Scientist: The target is a Rieske (2Fe-2S) protein from Gemmatimonadaceae: MHRATRRADGTAKYPIPAVDGATIDADNEVILVRTGGKVMAFALSCPHQRAMLKIKGGDTAFLCPKHKSEYRIDGEYIRGRATRSMDRRAITKDGRELVVDVDSVIQSDEDAAGWAAASVSV

The starting design is an 82-residue minibinder: GSEEEKLLKEIKKVFKENKKFVDEVLKKYKKEFGKFDAEDAFNQVLAKLNKDGILKLSSREMDLSDETYEELLKFFKKLINQ

This is the structural model for those sequences.
């Protein structure tokens, strides 16, 4: 049984992760990441051609299997053909829960300021 | 198509007109990564030119066909070996 995600209005709700790392909600196509005292949400797909991203260990947190684009845990572009960072989803904090707009896409190359701001402190 | 031919010409022009910026990006790339990969360097330059607003392309325009991408990569390789 999949967890804690209910969408009546295009949102998904998550508990604040207890530990740093990435969690995939494949049903809503969300990657939820806690790092550096912040939580952010990403689209599950590579910004280049929408291949499903894979979680990796080590210095590269995410990898696009199609064109080998690599991304850090905070979604920042490292290298590869995508030439832009992972797409973020809008996220807010509602009490002790996180609310993600699962239909939102914030592109680092189109809205750098919005992309940088799309996180919540935890 | 003719739209990608125009895009190819525009990108080539931007690389030529901004050669000093390209060289600076490549210098930082070599320093940061410790070894050189021409395709990776090309993608780094392209990303930086777009991020800094020197080459303003939409996400769709940045998703070049494989043919256009390879031709631009060949151009880039010649440009940096001069």
């Amino acid at each position: 049984m999949h967890r804690a995600t209910r969408r009546a209005d295009g949102t998904a709700k998550y508990p604040i992760p207890a530990v740093d790392g990435a969690t995939i909600d494949a049903d809503n196509e969300v990657i939820l990441v806690r790092t550096g005292g912040k939580v952010m949400a990403f689209a599950l797909s590579c910004p280049h051609q929408r291949a499903m991203l894979k979680i990796k260990g080590g210095d590269t947190a995410f990898l696009c299997p199609k064109h080998k684009s690599e991304y850090r845990i905070d979604g920042e572009y490292i290298r590869g053909r995508a030439t832009r960072s992972m797409d973020r989803r809008a996220i807010t904090k509602d009490g002790r829960e996180l609310v993600v707009d699962v239909d939102s896409v914030i592109q680092s190359d189109e809205d750098a300021a919005g992309w940088a701001a799309a996180s919540v402190s935890v | 198509g003719s739209e990608e031919e125009k895009l190819l010409k525009e990108i080539k022009k931007v690389f030529k007109e901004n050669k000093k910026f390209v060289d600076e990006v490549l210098k930082k790339y070599k320093k940061e990564f410790g070894k050189f990969d021409a395709e990776d360097a090309f993608n780094q330059v392209l990303a930086k030119l777009n991020k800094d607003g020197i080459l303003k392309l939409s996400s769709r325009e940045m998703d070049l066909s494989d043919e256009t991408y390879e031709e631009l990569l060949k151009f880039f390789k010649k440009l940096i070996n001069q």

Where do they meet?

Colleague: On target loops, mainly I78 through R84 and Q107 through E110. Every structure and outcome here is computed, not measured. Swaps always name binder residues, and the partners they touch are the target's.

Scientist: Binder N43 rests against target G80 and T83, while D63 touches H48 and salt-bridges R84. How does N43→H/D63→L change binding?

Colleague: It erodes predicted binding. H43 meets G80 and R81, L63 has no steady partner, and binder S59 loses its hydrogen bonds. The loop carrying S59 probably loosens.

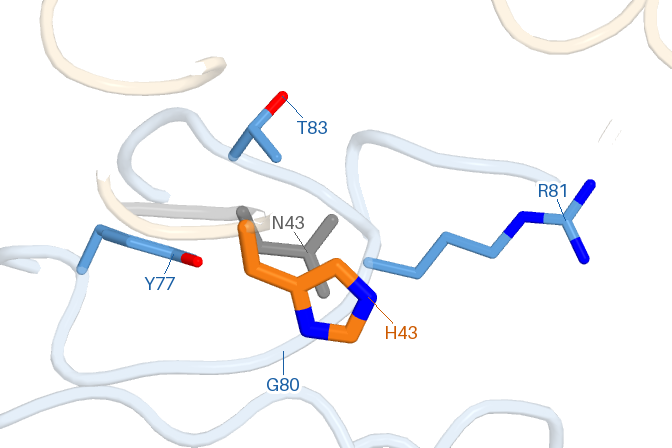
N43→H, old side chain gray and new orange, with target Y77, G80, R81 and T83 in blue. In every panel, a dashed line is a polar contact in that particular model; the text counts only contacts that most of the models share.

Scientist: S58 only grazes target E110, and D63 pairs with R84. Is the S58→A/D63→V mutant going to bind worse?

Colleague: No, about equally in the model, so the incumbent stays. V63 loses the salt bridge, but binder N50 gains a hydrogen bond to D109, which may compensate.

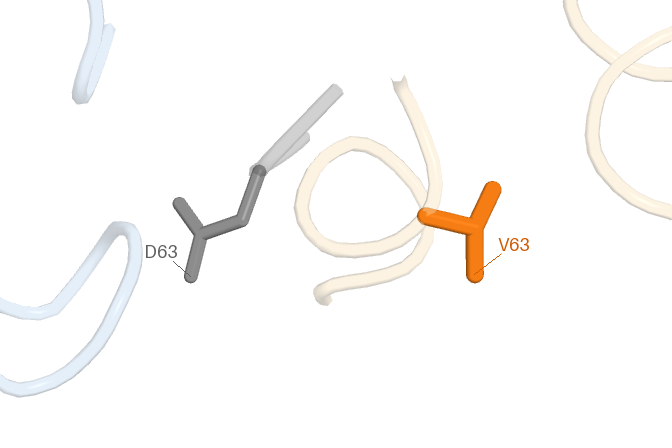
D63→V, with the old binder laid onto the new pose.

Scientist: F33 and D40 touch target R79, D40 through a salt bridge, and Y69 lies against R81. Does F33→N/D40→V/Y69→E strengthen the hold?

Colleague: No, predicted binding gets far weaker, with no reliable pose. Disturbing the partners of both arginines may be too much.

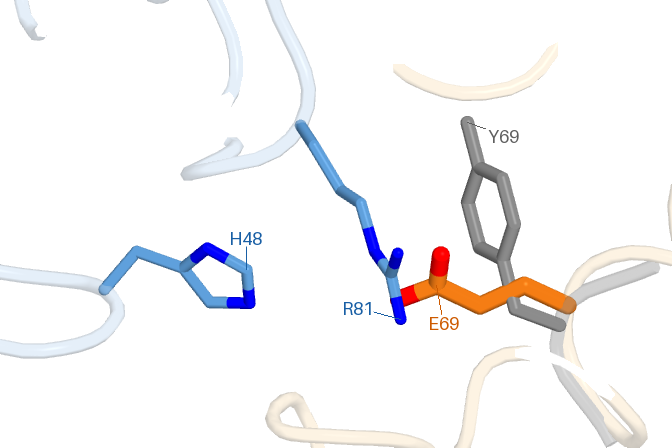
Y69→E laid onto the earlier pose, near target H48 and R81.

Scientist: S58 and S65 merely brush target E110 and R81. How does S58→G/S65→G fare against the incumbent?

Colleague: It is predicted to fare worse. Both glycines stay peripheral, but the binder shifts and loses packing against R79. Two glycines may leave the loop too flexible.

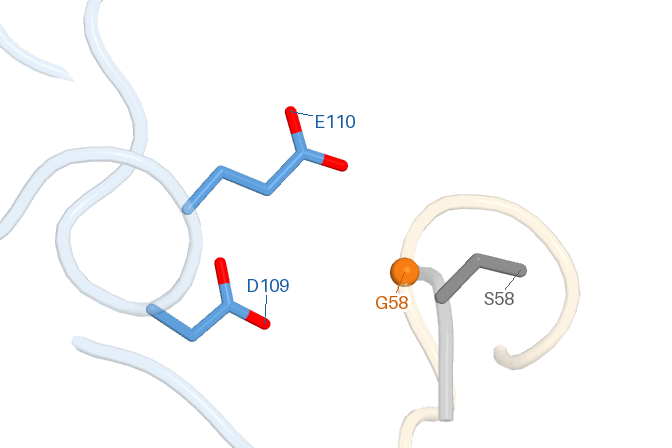
S58→G beside target D109 and E110.

Scientist: Q44 hydrogen-bonds to the target's I78 backbone, A47 touches T83, and Y69 touches R81. Would Q44→R/A47→L/Y69→F mature affinity?

Colleague: No, it sharply erodes modelled affinity, and the binder cannot be placed with confidence. Larger side chains on its third helix may crowd the target, though no swap is isolated.

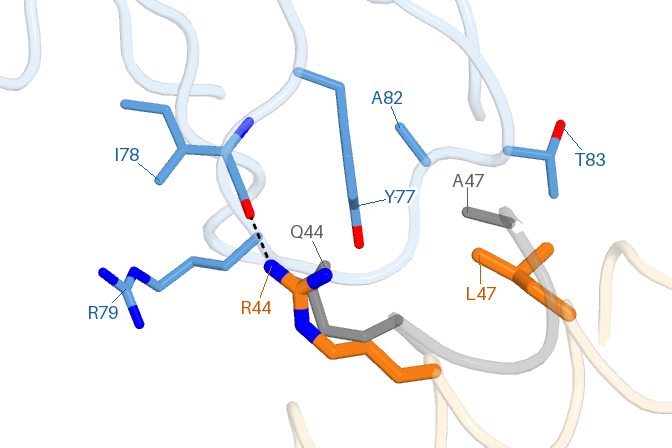
Q44→R/A47→L with target Y77, I78, R79, A82 and T83.

Scientist: A47 meets target T83, S59 hydrogen-bonds to Q107, D109 and E110, and S65 skims R81. What does A47→V/S59→D/S65→Y do to binding?

Colleague: It erodes computed binding. In a shifted pose, V47 touches Y77 and T83, Y65 engages R81, and D59 pairs with target R50. Aspartate is plausibly repelled by the acidic patch that serine occupies.

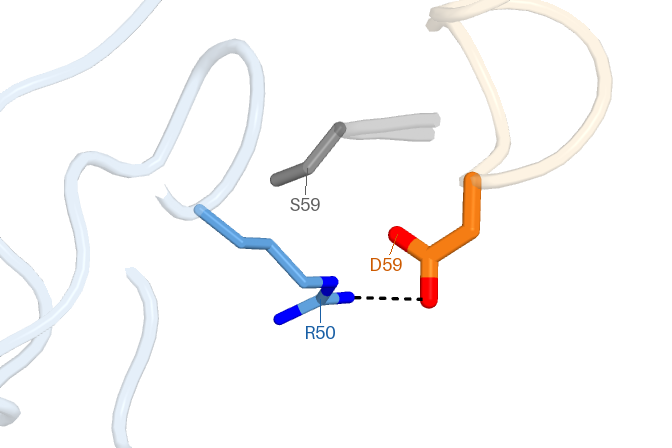
S59→D near target R50, with the old binder laid onto the new pose.

Scientist: F33 leans on target R79, while D66 salt-bridges R81 and Y69 flanks it. Will F33→Y/D66→Y/Y69→W bind worse?

Colleague: Yes, far worse by prediction, and no dependable pose emerges. Giving up a charge partner for R81 while adding bulk is a likely cause.

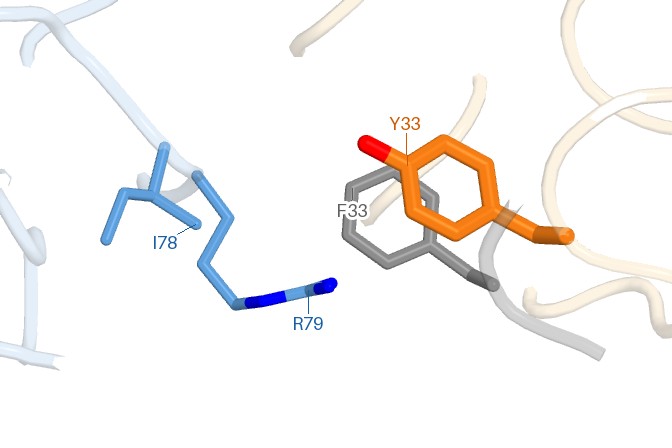
F33→Y beside target I78 and R79.

Scientist: N43 and A47 both meet target T83, and S59 holds the patch around D109. Does N43→E/A47→L/S59→H tighten the grip?

Colleague: No, modelled binding gets much weaker, leaving no trustworthy contacts to read. Every mutant enlarging A47 has lost ground, hinting at limited room, but each carries other swaps.

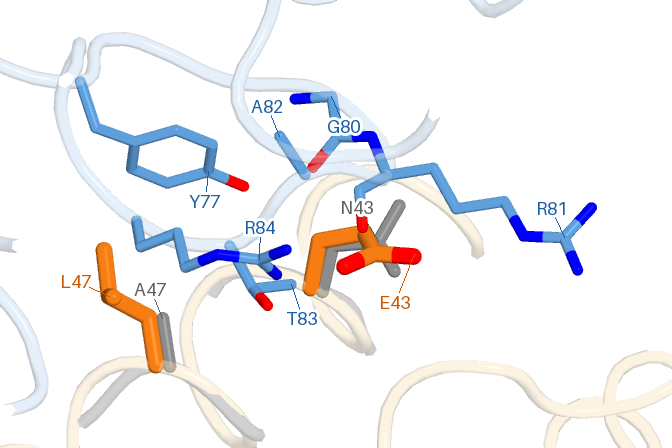
N43→E/A47→L laid onto the earlier pose, with target Y77 and G80 through R84.

Scientist: F33 contacts target R79, and N50 just reaches D109. How does F33→L/N50→D compare with the incumbent?

Colleague: It fares worse in the prediction. L33 lets go of R79, and D50 puts a negative charge beside D109. Lost packing and repulsion could both contribute.

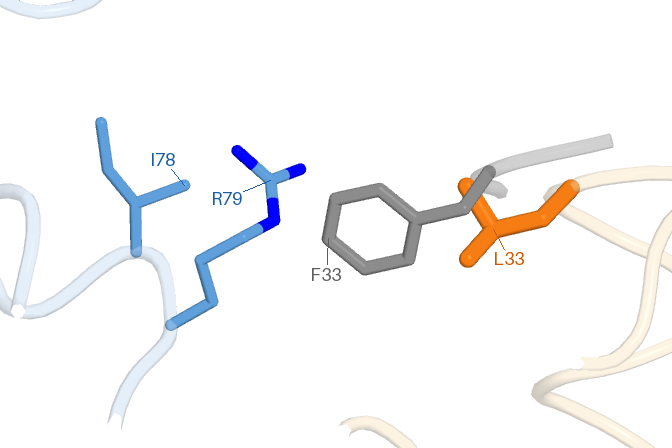
F33→L with target I78 and R79.

Scientist: Q44 bonds to the target's I78 backbone, M62 grazes T83 and R84, and L64's backbone bonds to R81. Would Q44→Y/M62→N/L64→E count as affinity-maturing?

Colleague: No, expected affinity falls. The pose moves and E64 salt-bridges R81, but Y44 loses the backbone bond and N62 only brushes H48 and Q49. Binder S59 also releases Q107 and D109. New charge pairing apparently cannot repay those losses.

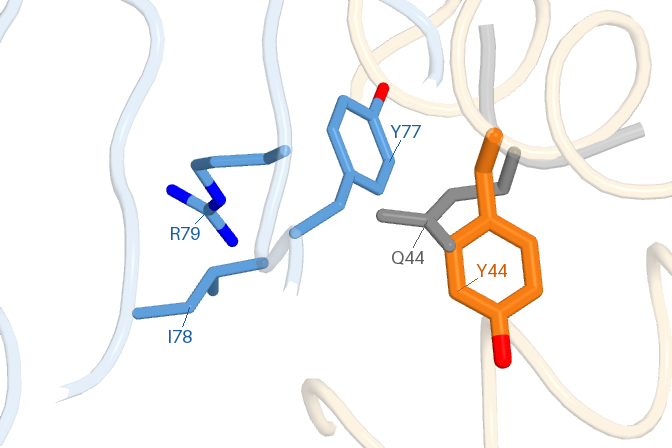
Q44→Y near target Y77, I78 and R79.

Scientist: L26 and L49 have no steady target contact, and F33 lies against R79. How does L26→I/F33→E/L49→M affect binding?

Colleague: It boosts predicted binding, and this mutant becomes the incumbent. E33 salt-bridges R79, while I26 and M49 stay off the target. Binder L46, A47 and N50 gain contacts with T83, Y77 and D109, respectively. A second acid for R79 is an appealing explanation, though the other swaps may matter.

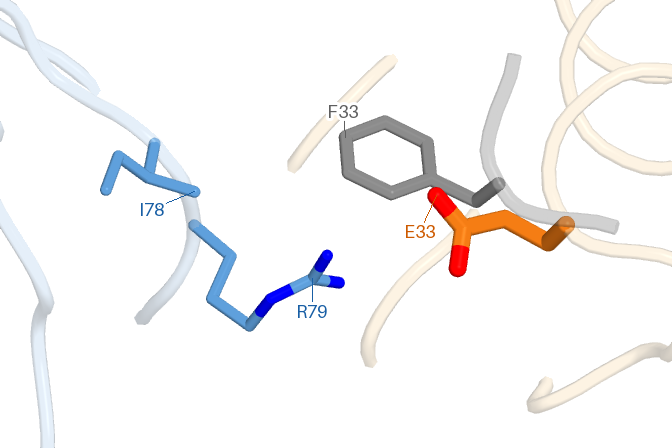
F33→E beside target I78 and R79.

Scientist: Now L46 touches target T83, and N50 hydrogen-bonds to D109. Is L46→V/N50→L going to bind worse?

Colleague: No, it is predicted to bind better, and both swaps carry forward. V46 keeps T83, which L50 hardly reaches. The pose shifts, and binder S59 gains hydrogen bonds to A82 and T83. That reseating may outweigh the lost bond.

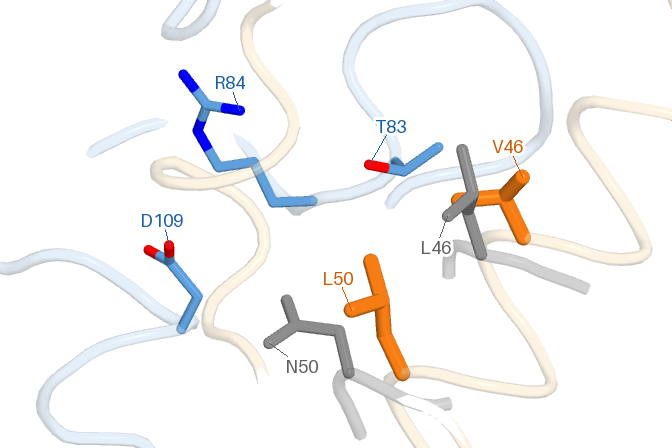
L46→V/N50→L with target T83, R84 and D109.

Scientist: D40 salt-bridges target R79, Q44 bonds to I78, and S65 skims R81. Does D40→N/Q44→N/S65→E strengthen the hold?

Colleague: No, computed binding gets far weaker. N40 touches R79 without a salt bridge, N44 loses its bond, E65 stays peripheral, and S59 loses its new bonds. The charge at 40 and glutamine's reach at 44 probably matter.

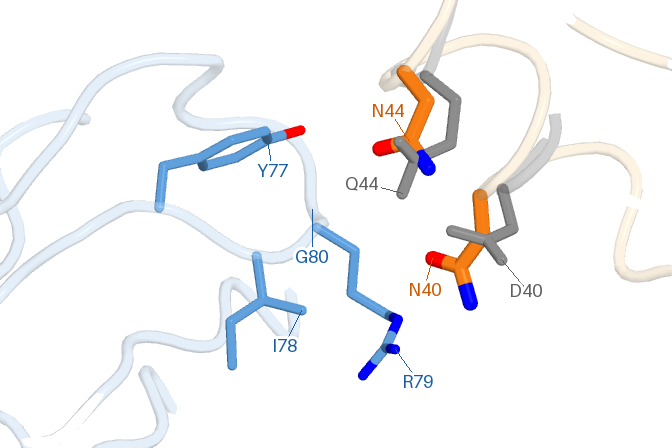
D40→N/Q44→N with target Y77 through G80.

Scientist: Neither F42 nor L57 steadily touches the target. How does F42→L/L57→G fare?

Colleague: Better in the model, making it the incumbent. Neither new residue makes steady contact, but binder N43 now meets R81, and S58 engages D109 and E110. The effect seems indirect, perhaps through core packing or loop shape.

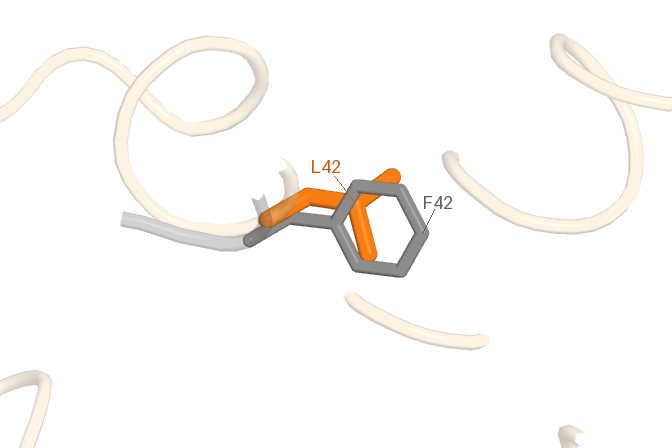
A close-up of F42→L in the binder.

Scientist: S59 now bonds to target A82, T83, R84 and D109. R60 salt-bridges D87 and D109, and D66 holds H67 and R81. Would S59→Y/R60→L/D66→F mature affinity?

Colleague: No, predicted affinity drops steeply, and no convincing pose remains. These largely hydrophobic replacements presumably cannot sustain that polar network.

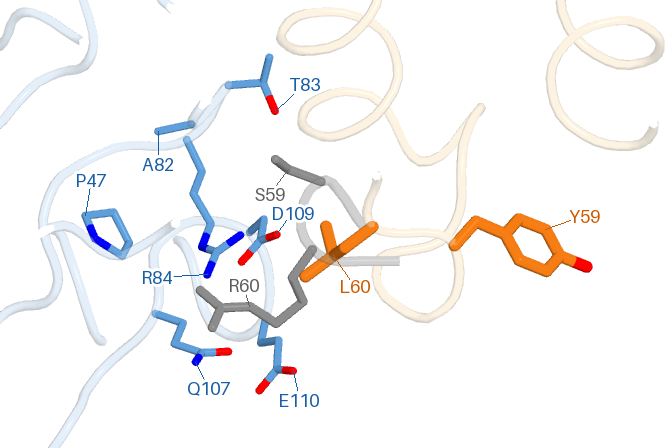
S59→Y/R60→L with target residues including T83, R84, Q107, D109 and E110.

Scientist: S59 has those same bonds, and D63 pairs with target R84. How does S59→P/D63→L change binding?

Colleague: It greatly erodes modelled binding. P59 rests against R84 and D109 without hydrogen bonds, and L63 trades the salt bridge for contact with H48. Proline lacks serine's hydroxyl and backbone NH, making it the likelier cause, since the earlier D63→V mutant tolerates losing that bridge.

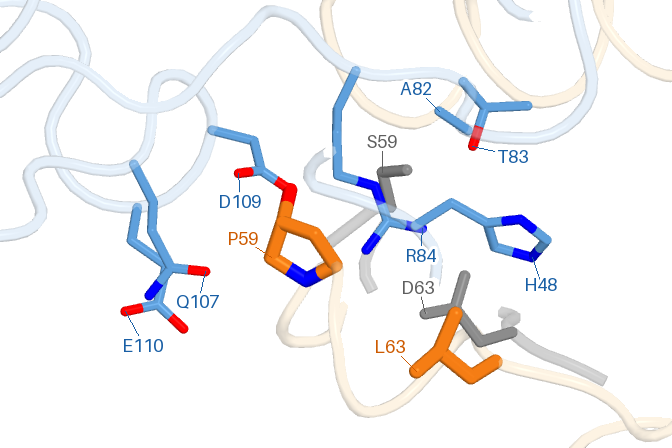
S59→P/D63→L with target residues including H48, A82, T83, R84 and D109.

Scientist: Which design comes out best?

Colleague: The one carrying L26→I/F33→E/F42→L/L46→V/L49→M/N50→L/L57→G. It is predicted to bind far better than the start, with a confidently modelled interface: GSEEEKLLKEIKKVFKENKKFVDEVIKKYKKEEGKFDAEDALNQVVAKMLKDGILKGSSREMDLSDETYEELLKFFKKLINQ

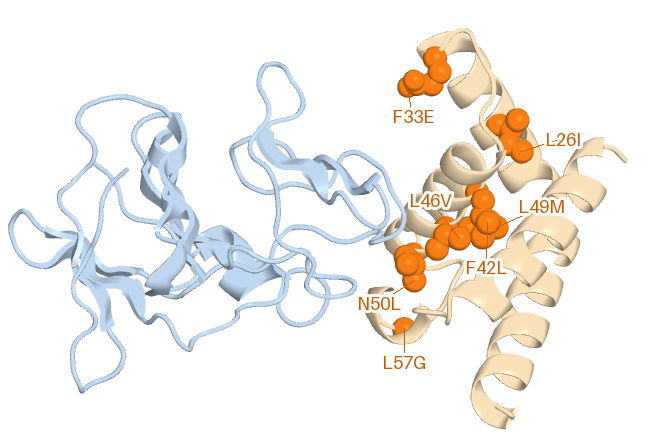
The final complex, target pale blue and binder pale orange, with side chains that differ from the start as orange spheres.

Scientist: So what does this target want from a binder?

Colleague: The predictions favor acids facing its arginines: binder E33 and D40 at R79, D66 at R81 with Y69 packed alongside, and, less critically, D63 at R84. On the third helix, they favor Q44 reaching the I78 backbone, N43 against G80 and R81, and compact V46 and A47 against T83. In the binder's loop, they favor small hydrogen-bonding serines at 58 and especially 59, with R60 pairing with target D87 and D109.

They disfavor bulk at binder positions 47 and 59, acids at 50 or 59 near target D109, and replacing D40, Q44 or D66. Positions without direct contact also deserve attention. Because every mutant combines swaps, each single-position preference remains an inference.